# Recognition of a bacterial FMN-binding domain by a helical minibinder

The surface covered here belongs to a bacterial FMN-binding domain-containing protein. It is built largely from strands and loops, with exposed tryptophan, leucine, valine and isoleucine side chains set among charged groups. A 74-residue minibinder lies across it, using its first, second and fourth helices.

Target sequence: MSLFRIVRATTFLTLLLMGVAPVGRATTVYQEPEDFIREVFGSPAVRSGRLWIDKDLQPEVRRILGHDLSVLRIRYWSQAGRTAWILEEIGKDQPITAGIVINDTKIEQIKVLIFRETRGWEIRYPFFTDQFSGAGLEQNYDLSQHIDGISGATLSVNAMVKLARLALLFHRHSQIRERK

Starting binder: DDDYYYSYYSQYYGDNRLTEADVREYLRRNRGGDISEDELDEAYREFKQDVDYDSSPEEQSRALYDLAQRLANQ

Structure prediction before any mutation:
């Protein structure tokens, strides 16, 4: 009669091996950020720039996001007055990663690159993203165009609007501070 | 939780490696143009107390941000 079958109950070890992976849920990469930049500019003429989120810029970021960024410096890409930005904001529970192109103080395009939730994925479709084209940033930090939301995706819509406003803000500051 | 702000930003638009010169430039920008070299040296020493060589770039950036906020609020 084996009294040691309980010792072979590696069920608790199996549960530990199946332990919590805090990694994202339904992560979908629609386009790698590097590929987005290459698509926007092509390879040879794009310049990389850096924008410090310093004491002058952080209050404006706070106005748009409702929180501080902990990132101290933003990389961007530019060519002939166009800039591209890879930015993130929380939708419901996880970050949404968007690529945003600004030309002549207005959004040229906004594209969802990485989506990490199970709901709200409709924000990637042209019926929504096309609404941002031609939008600028008003003195009160609102977009100059109305964005119609998506029923059942309010938090994702709000994140995208924040990212659009943020990219416009960053473009403005990049044109003042950086000339390379 | 705070980990979900940890991020993709550092890979594609933030430089995730801060040199001593980068740290000093950030501190100078956040303290204003009149910060003395001695004040900057002391601030840099405080930063080094908050991090070590094992700190990730993201941890270093957060420590630097928090330091700058503390100094600005004092």
């Amino acid at each position: 009669m084996s009294l040691f079958r309980i010792v072979r109950a590696t069920t608790f070890l199996t549960l530990l091996l199946m332990g919590v992976a805090p990694v994202g849920r339904a992560t979908t990469v629609y386009q790698e950020p590097e590929d987005f930049i290459r698509e926007v500019f092509g390879s040879p003429a794009v310049r990389s720039g850096r924008l410090w989120i310093d004491k002058d810029l952080q209050p404006e970021v706070r106005r748009i996001l409702g929180h501080d960024l902990s990132v101290l410096r933003i990389r961007y890409w530019s060519q002939a007055g166009r800039t591209a930005w890879i930015l993130e904001e929380i939708g419901k529970d996880q970050p949404i990663t968007a690529g945003i192109v600004i030309n002549d103080t207005k959004i040229e395009q906004i594209k969802v690159l990485i989506f990490r939730e199970t709901r709200g994925w409709e924000i990637r479709y042209p019926f929504f993203t096309d609404q941002f084209s031609g939008a600028g940033l008003e003195q009160n930090y609102d977009l100059s165009q109305h964005i119609d939301g998506i029923s059942g995706a309010t938090l994702s819509v709000n994140a995208m609007v924040k990212l659009a406003r943020l990219a416009l803000l960053f473009h403005r500051h990049s044109q003042i501070r950086e000339r390379k | 939780d705070d980990d979900y702000y940890y991020s993709y930003y550092s890979q594609y638009y933030g430089d995730n490696r801060l040199t001593e010169a980068d740290v000093r430039e950030y501190l100078r920008r956040n303290r204003g143009g009149d910060i003395s070299e001695d004040e900057l040296d002391e601030a840099y020493r405080e930063f080094k107390q908050d991090v070590d060589y094992d700190s990730s770039p993201e941890e270093q950036s957060r420590a630097l941000y928090d330091l700058a906020q503390r100094l600005a609020n004092q």

All structures and changes in binding described here come from computation, not experiment. Each trial applies a set of substitutions to the binder and compares the result with the best design so far.

## Trial 1: Tyr5 to Phe, Arg29 to Pro

With Tyr5 to Phe and Arg29 to Pro, predicted binding looks like a wash, and the starting design stays. Position 5 has no lasting contact either way. Proline gives up the arginine's contact with target Trp52 and its salt bridge to target Asp54, but also removes a positive charge near target Arg177. New hydrogen bonds from helix 1 in the shifted pose may offset the losses.

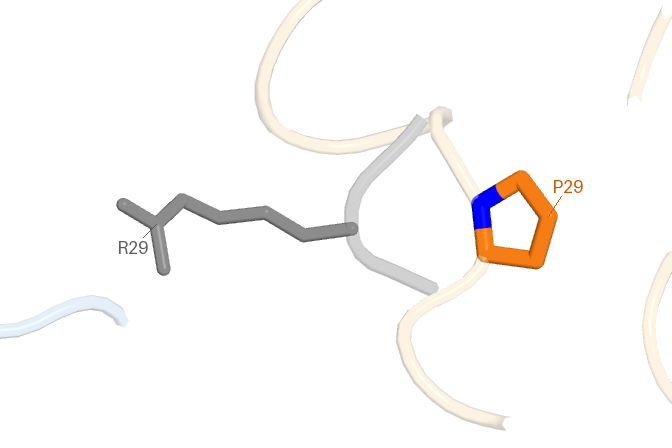
Arg29 to Pro, with the old side chain gray and the new one orange; target residues, blue in these close-ups, are too distant to appear here. These views use one predicted model apiece and draw its polar contacts as dashes; the text goes by what most predictions agree on, which may be fewer bonds.

## Trial 2: Tyr9 to Arg, Asp22 to Tyr, Asn30 to Gly

Tyr9 to Arg, Asp22 to Tyr and Asn30 to Gly probably leave the binder holding far less tightly. No reliable arrangement of the complex emerges. Previously, Tyr9 lay against target Leu69, Val71, Leu87 and Glu88, Asp22 paired with target Arg73, and Asn30 hydrogen-bonded to the backbone of target Lys55. Any of these losses could matter.

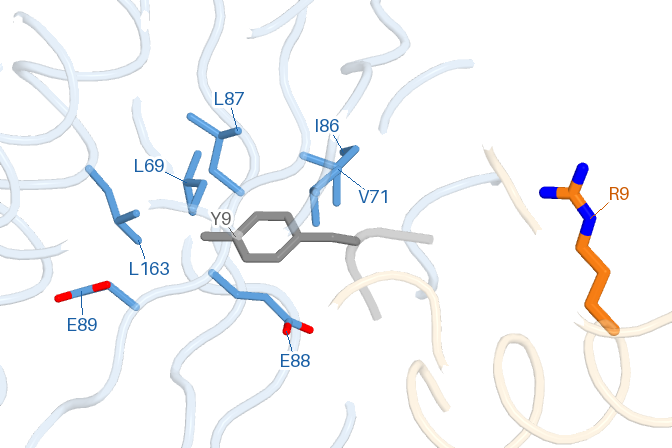
Tyr9 to Arg, overlaid on the earlier pose near target Leu69, Val71, Leu87 and Glu88.

## Trial 3: Tyr6 to Asn, Arg29 to Ile

For the binder carrying Tyr6 to Asn and Arg29 to Ile, predicted association is favored, making it the best design so far. Position 6 stays off the interface. Ile29 still touches target Trp52 and Asp54, forfeiting the salt bridge but bringing no charge near target Arg177. Compact hydrophobic contact may suit this spot, though the pose also shifts and binder Asp22 gains a salt bridge to target Arg50. Both substitutions carry forward.

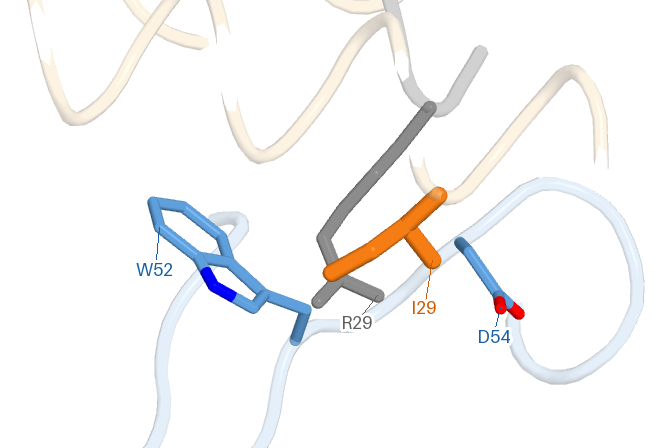
Arg29 to Ile beside target Trp52 and Asp54.

## Trial 4: Asn6 to Ser, Tyr13 to Phe, Tyr26 to Leu

In this model, Asn6 to Ser, Tyr13 to Phe and Tyr26 to Leu appear to make binding much worse. Ser6 gains a hydrogen bond to target Ser70. Phe13 lacks the tyrosine's hydrogen bonds to the backbone of target Ile86 and Leu87, while Leu26 loses both contact and a backbone hydrogen bond with target Ile53. Removing hydroxyls may leave these backbone groups poorly satisfied, but the two effects cannot be separated.

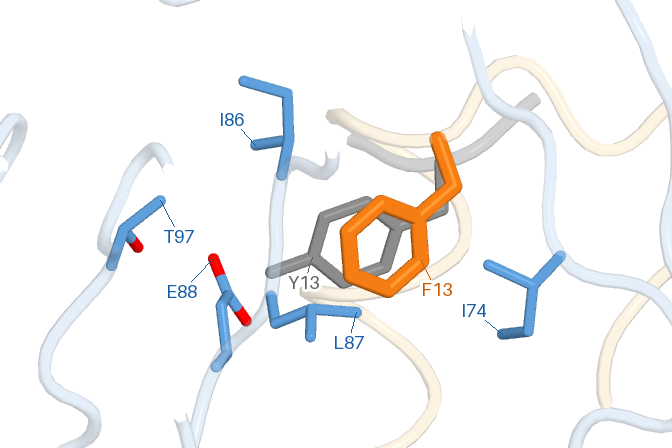
Tyr13 to Phe near target Ile86, Leu87 and Glu88.

## Trial 5: Asn16 to Gly, Ser61 to Asn

The variant with Asn16 to Gly and Ser61 to Asn shows reduced predicted binding. Gly16 loses only a glancing contact with target Val71 and Arg73. Asn61 remains against target Val71 and Leu72 and adds a hydrogen bond to the latter's backbone, but the pose moves and binder Asp22 parts from target Arg50. Extra bulk at 61, or a helix loosened by glycine, could be responsible.

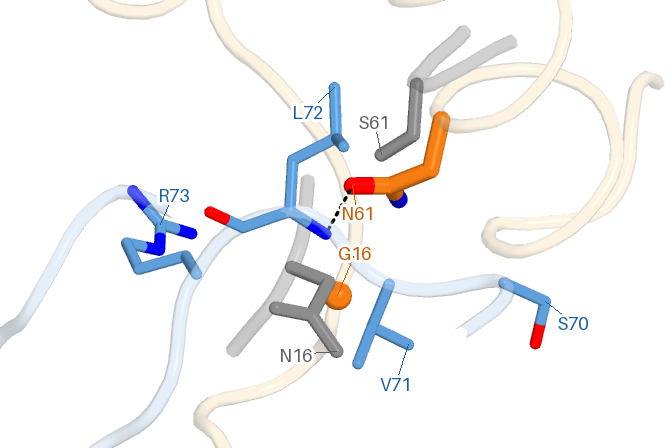
Ser61 to Asn and Asn16 to Gly along target Ser70, Val71, Leu72 and Arg73.

## Trial 6: Asn6 to Asp, Tyr13 to Gln

The Asn6 to Asp, Tyr13 to Gln mutant looks about even in the prediction and is not kept. Asp6 just grazes target Pro95. Gln13 leaves target Ile86, Leu87 and Glu88 to hydrogen-bond with the backbone of target Arg75, while binder residues 7 to 9 form hydrogen bonds with target Glu88. The bonds made by Tyr13 therefore seem replaceable when helix 1 can resettle.

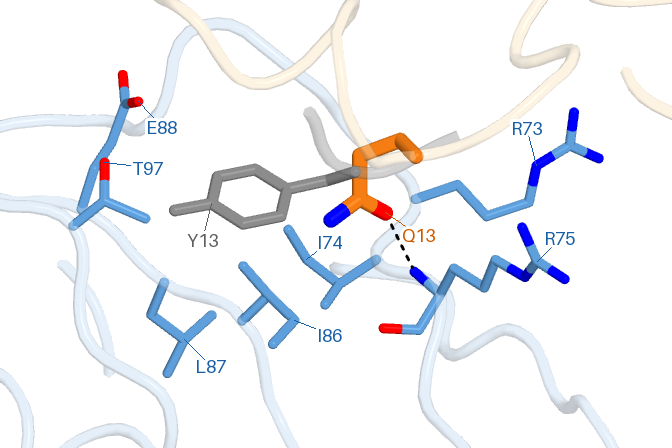
Tyr13 to Gln among target Arg75, Ile86, Leu87 and Glu88.

## Trial 7: Tyr13 to Trp, Asp22 to Tyr

Tyr13 to Trp with Asp22 to Tyr is expected to weaken binding greatly. The model cannot place this binder with confidence. Tyrosine at 22 cannot reproduce the salt bridges to target Arg50 and Arg73, and tryptophan may be too large beside target Ile86. Asp22 to Tyr also appeared in trial 2, which casts suspicion on it without isolating it.

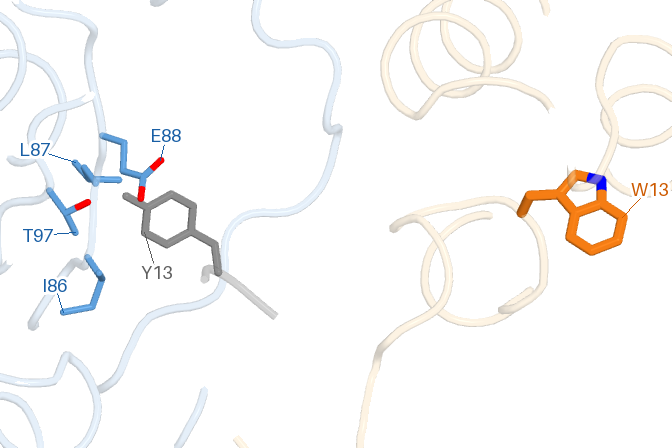
Tyr13 to Trp, overlaid on the earlier pose near target Ile86, Leu87, Glu88 and Thr97.

## Trial 8: Tyr5 to Phe, Ser61 to Thr

With Tyr5 to Phe and Ser61 to Thr, computed association is strongly disfavored. Position 5 again makes no lasting contact. Thr61 adds target Ser70 to its neighbors Val71 and Leu72, but the pose shifts and binder Leu18 leaves target Trp52. Since Phe5 was part of a neutral variant in trial 1, the branched threonine is the likelier cause, perhaps by crowding the target loop.

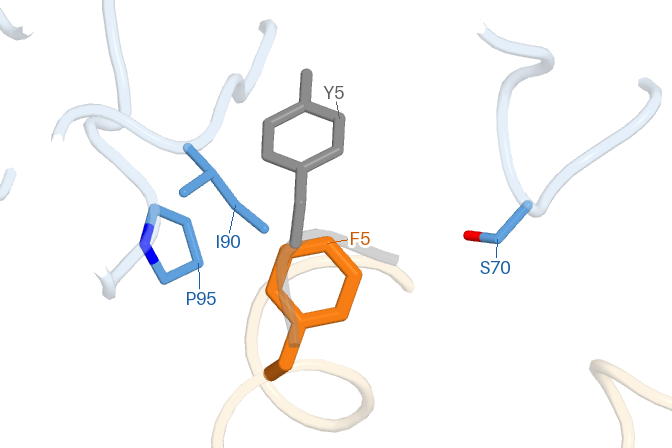
Tyr5 to Phe, with the old binder overlaid on the new pose, near target Ser70, Ile90 and Pro95.

## Trial 9: Tyr4 to Phe, Tyr13 to Met, Gly14 to Asp

In this model, Tyr4 to Phe, Tyr13 to Met and Gly14 to Asp leave the binder better at binding, and it becomes the best design so far. Tyr4 had no stable partner, whereas Phe4 nestles among target Val29, Glu32, Pro33 and Ile114, a largely nonpolar site suited to a plain ring. Met13 trades backbone hydrogen bonds for contact with target Val71, and Asp14 makes no lasting contact.

In the shifted pose, binder Asp1, Asp2 and Tyr5 engage target Val29, Thr27 and Glu88, respectively, although the salt bridge to target Arg50 is lost. Better seating of helix 1 plausibly explains the gain, and all three substitutions carry forward.

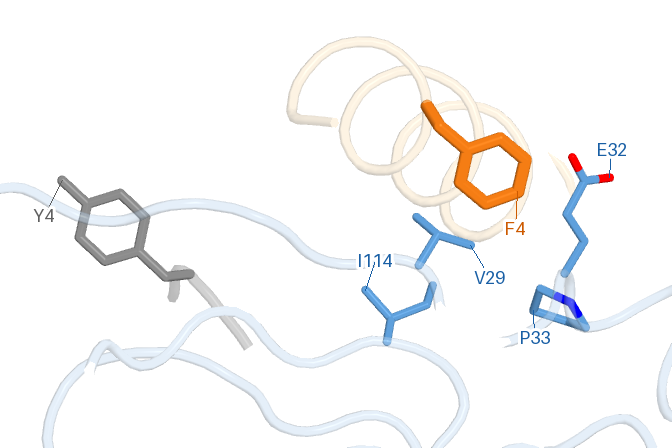
Tyr4 to Phe, with the old binder overlaid on the new pose, beside target Val29, Glu32, Pro33 and Ile114.

## Trial 10: Phe4 to Ile, Leu64 to Trp

The variant with Phe4 to Ile and Leu64 to Trp shows sharply reduced predicted binding. Ile4 keeps target Val29 and Glu32 but no longer reaches Pro33 or Ile114. Trp64 only brushes target Leu72, which the leucine met closely. Both replacements are hydrophobic, suggesting that shape matters at one or both sites.

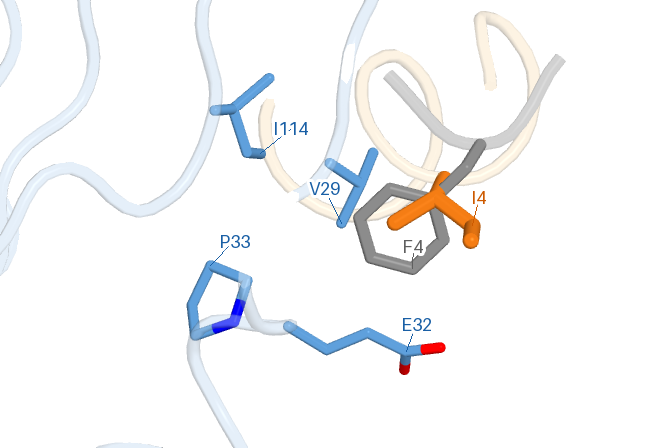
Phe4 to Ile beside target Val29, Glu32, Pro33 and Ile114.

## Trial 11: Arg17 to Asn, Leu18 to Phe, Ser61 to His

The Arg17 to Asn, Leu18 to Phe, Ser61 to His mutant looks like a long step backward in the prediction. Position 17 still skims target Arg73, and Phe18 now touches that residue as well as target Trp52. His61 hydrogen-bonds to the backbone of target Leu72 but loses its close fit against that residue. Binder Asp1, Asp2 and Phe4 lose contacts, consistent with larger side chains displacing the binder.

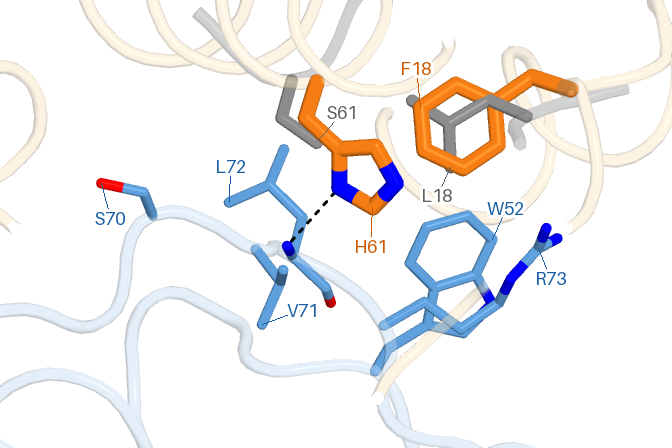
Ser61 to His and Leu18 to Phe, with the old binder overlaid on the new pose, near target Trp52, Val71, Leu72 and Arg73.

## Trial 12: Tyr26 to Met, Ile29 to Leu

Tyr26 to Met and Ile29 to Leu probably leave the binder attached far less tightly. Met26 retains target Trp52 and Asp54 but loses Leu72 and Ile53, including the backbone hydrogen bond. Leu29 touches only target Trp52. As in trial 4, an aliphatic side chain seems unable to match the tyrosine's combination of broad ring and hydroxyl.

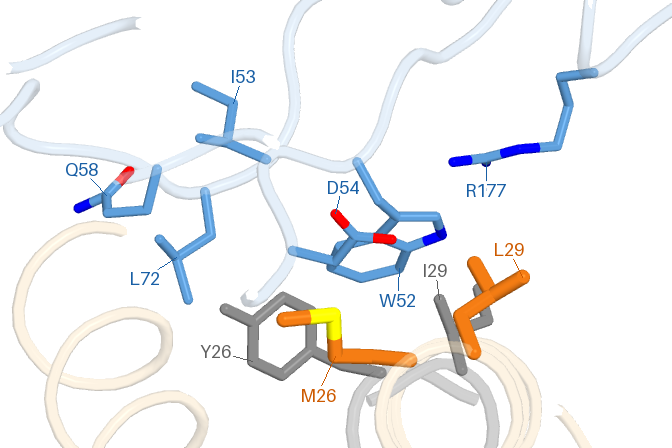
Tyr26 to Met and Ile29 to Leu near target Trp52, Ile53, Asp54 and Leu72.

## Trial 13: Tyr8 to Glu, Leu64 to Met

For the binder carrying Tyr8 to Glu and Leu64 to Met, predicted association is heavily disfavored. Met64 keeps target Leu72 and also reaches Trp52. Glu8 abandons the ring's contacts with target Pro33 and Ile114, and the start of the binder loses its hold on target Thr27 and Val29. A carboxylate is presumably a poor partner for this nonpolar patch.

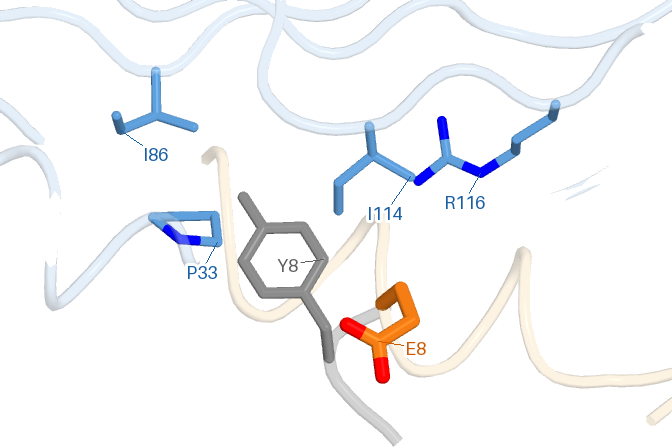
Tyr8 to Glu near target Pro33, Ile86, Ile114 and Arg116.

## Trial 14: Arg17 to Asn, Glu58 to Arg

In this model, Arg17 to Asn and Glu58 to Arg appear to make binding far worse. Position 17 remains marginal beside target Arg73, while Arg58 loses the glutamate's contact with target Ser70. The binder adopts a different pose, which these small contact changes do not explain.

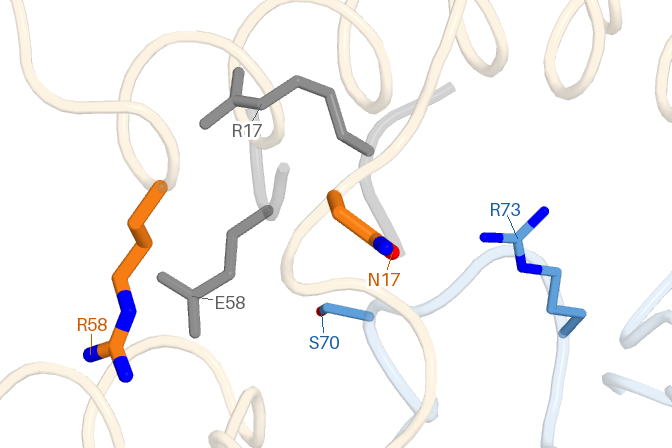
Arg17 to Asn and Glu58 to Arg with target Ser70 and Arg73.

## Trial 15: Tyr5 to Glu, Tyr8 to Trp

The variant with Tyr5 to Glu and Tyr8 to Trp shows reduced computed binding. Tyr5 had hydrogen-bonded to target Glu88 and rested on Pro95, Ile114 and Arg116; Glu5 merely grazes target Thr27. Trp8 keeps target Pro33 but exchanges Ile114 for Ile86 and Glu88. Uncovering target Ile114 may cost more than a new salt bridge between binder Asp15 and target Arg75 returns.

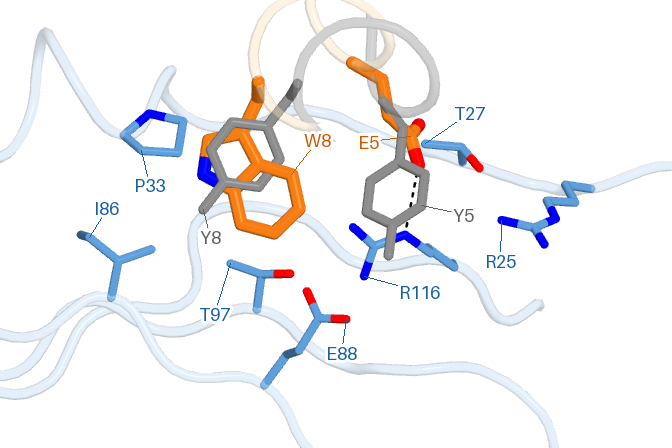
Tyr5 to Glu and Tyr8 to Trp near target Thr27, Pro33, Ile86, Glu88 and Arg116.

## Trial 16: Tyr5 to Leu, Tyr12 to Ile

The Tyr5 to Leu, Tyr12 to Ile mutant looks like a major setback in the prediction. Leu5 leaves the tyrosine's site for target Arg38, and Ile12 moves from target Val71 to Arg75 and Trp77. Helix 1 apparently slips without these rings, and new salt bridges from binder Asp15 to target Arg50 and Arg73 do not compensate.

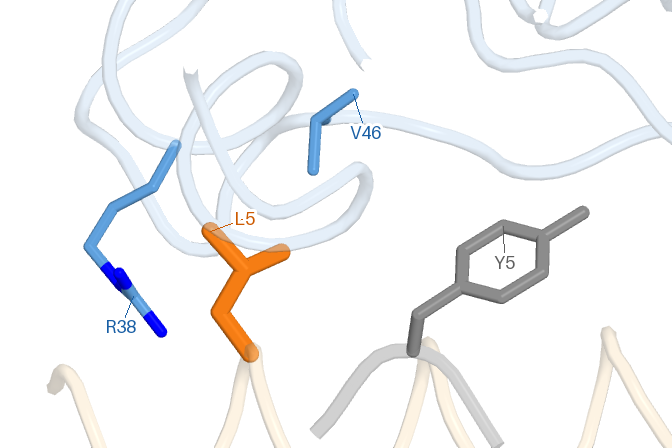
Tyr5 to Leu, with the old binder overlaid on the new pose, near target Arg38 and Val46.

## Trial 17: Met13 to Phe, Asn16 to Gln, Tyr65 to Gln

Met13 to Phe, Asn16 to Gln and Tyr65 to Gln are expected to loosen binding greatly. Phe13 leaves target Val71 and only brushes Ile86, while Gln16 keeps its contact with target Val71. Gln65 retains target Leu72 but loses the tyrosine's contact with target Gln58 and hydrogen bond to target Arg62. Losses at either 13 or 65 could account for the result.

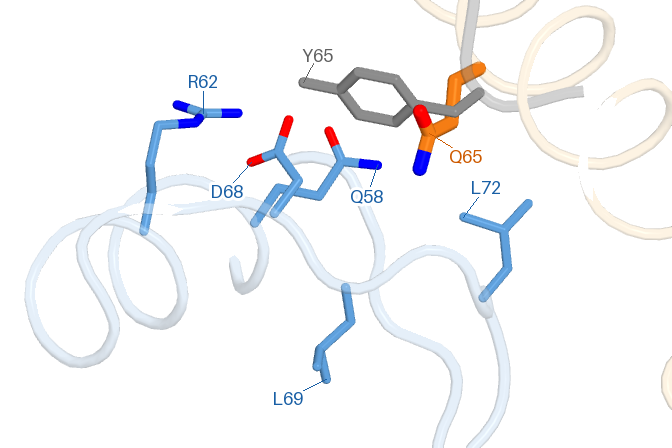
Tyr65 to Gln near target Gln58, Arg62, Asp68 and Leu72.

## What this target wants from a binder

The best design overall comes from trial 9 and carries Tyr4 to Phe, Tyr6 to Asn, Tyr13 to Met, Gly14 to Asp and Arg29 to Ile. Its interface is modelled with confidence, and it is predicted to bind far better than the starting design.

Final binder: DDDFYNSYYSQYMDDNRLTEADVREYLRINRGGDISEDELDEAYREFKQDVDYDSSPEEQSRALYDLAQRLANQ

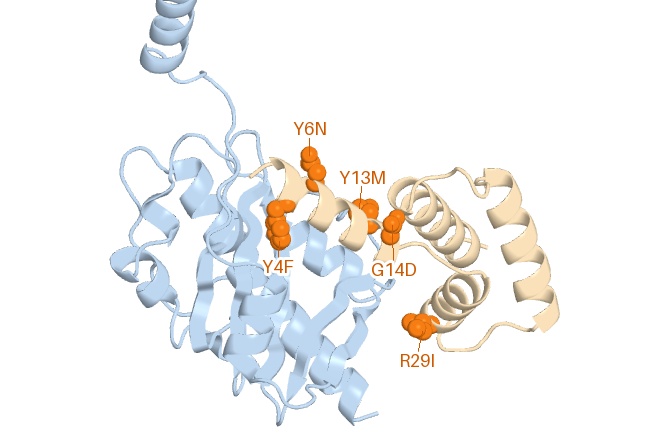
The final complex, with the target pale blue, the binder pale orange and side chains that differ from the start as orange spheres.

Because substitutions came in groups, preferences at single positions remain inferences. On helix 1, the predictions favor aromatic cover for the target patch around Pro33 and Ile114, supplied by binder Phe4, Tyr5 and Tyr8, with Tyr5 also hydrogen-bonding to target Glu88. Binder Tyr12 and a flexible Met13 meet target Val71.

On helix 2, they favor an acid at 22 facing target Arg73, a tyrosine at 26 that spans target Trp52 and Leu72 while bonding to the Ile53 backbone, and isoleucine at 29 against target Trp52. On helix 4, they favor a small serine at 61, leucine at 64 and tyrosine at 65 around target Leu72.

The predictions argue against enlarging binder residue 61, replacing Asp22 with a ring, putting Phe or Trp at 13, or exchanging the interfacial aromatics for acidic or aliphatic side chains. An added hydrogen bond or salt bridge seems to be worth little when it comes at the expense of this fit.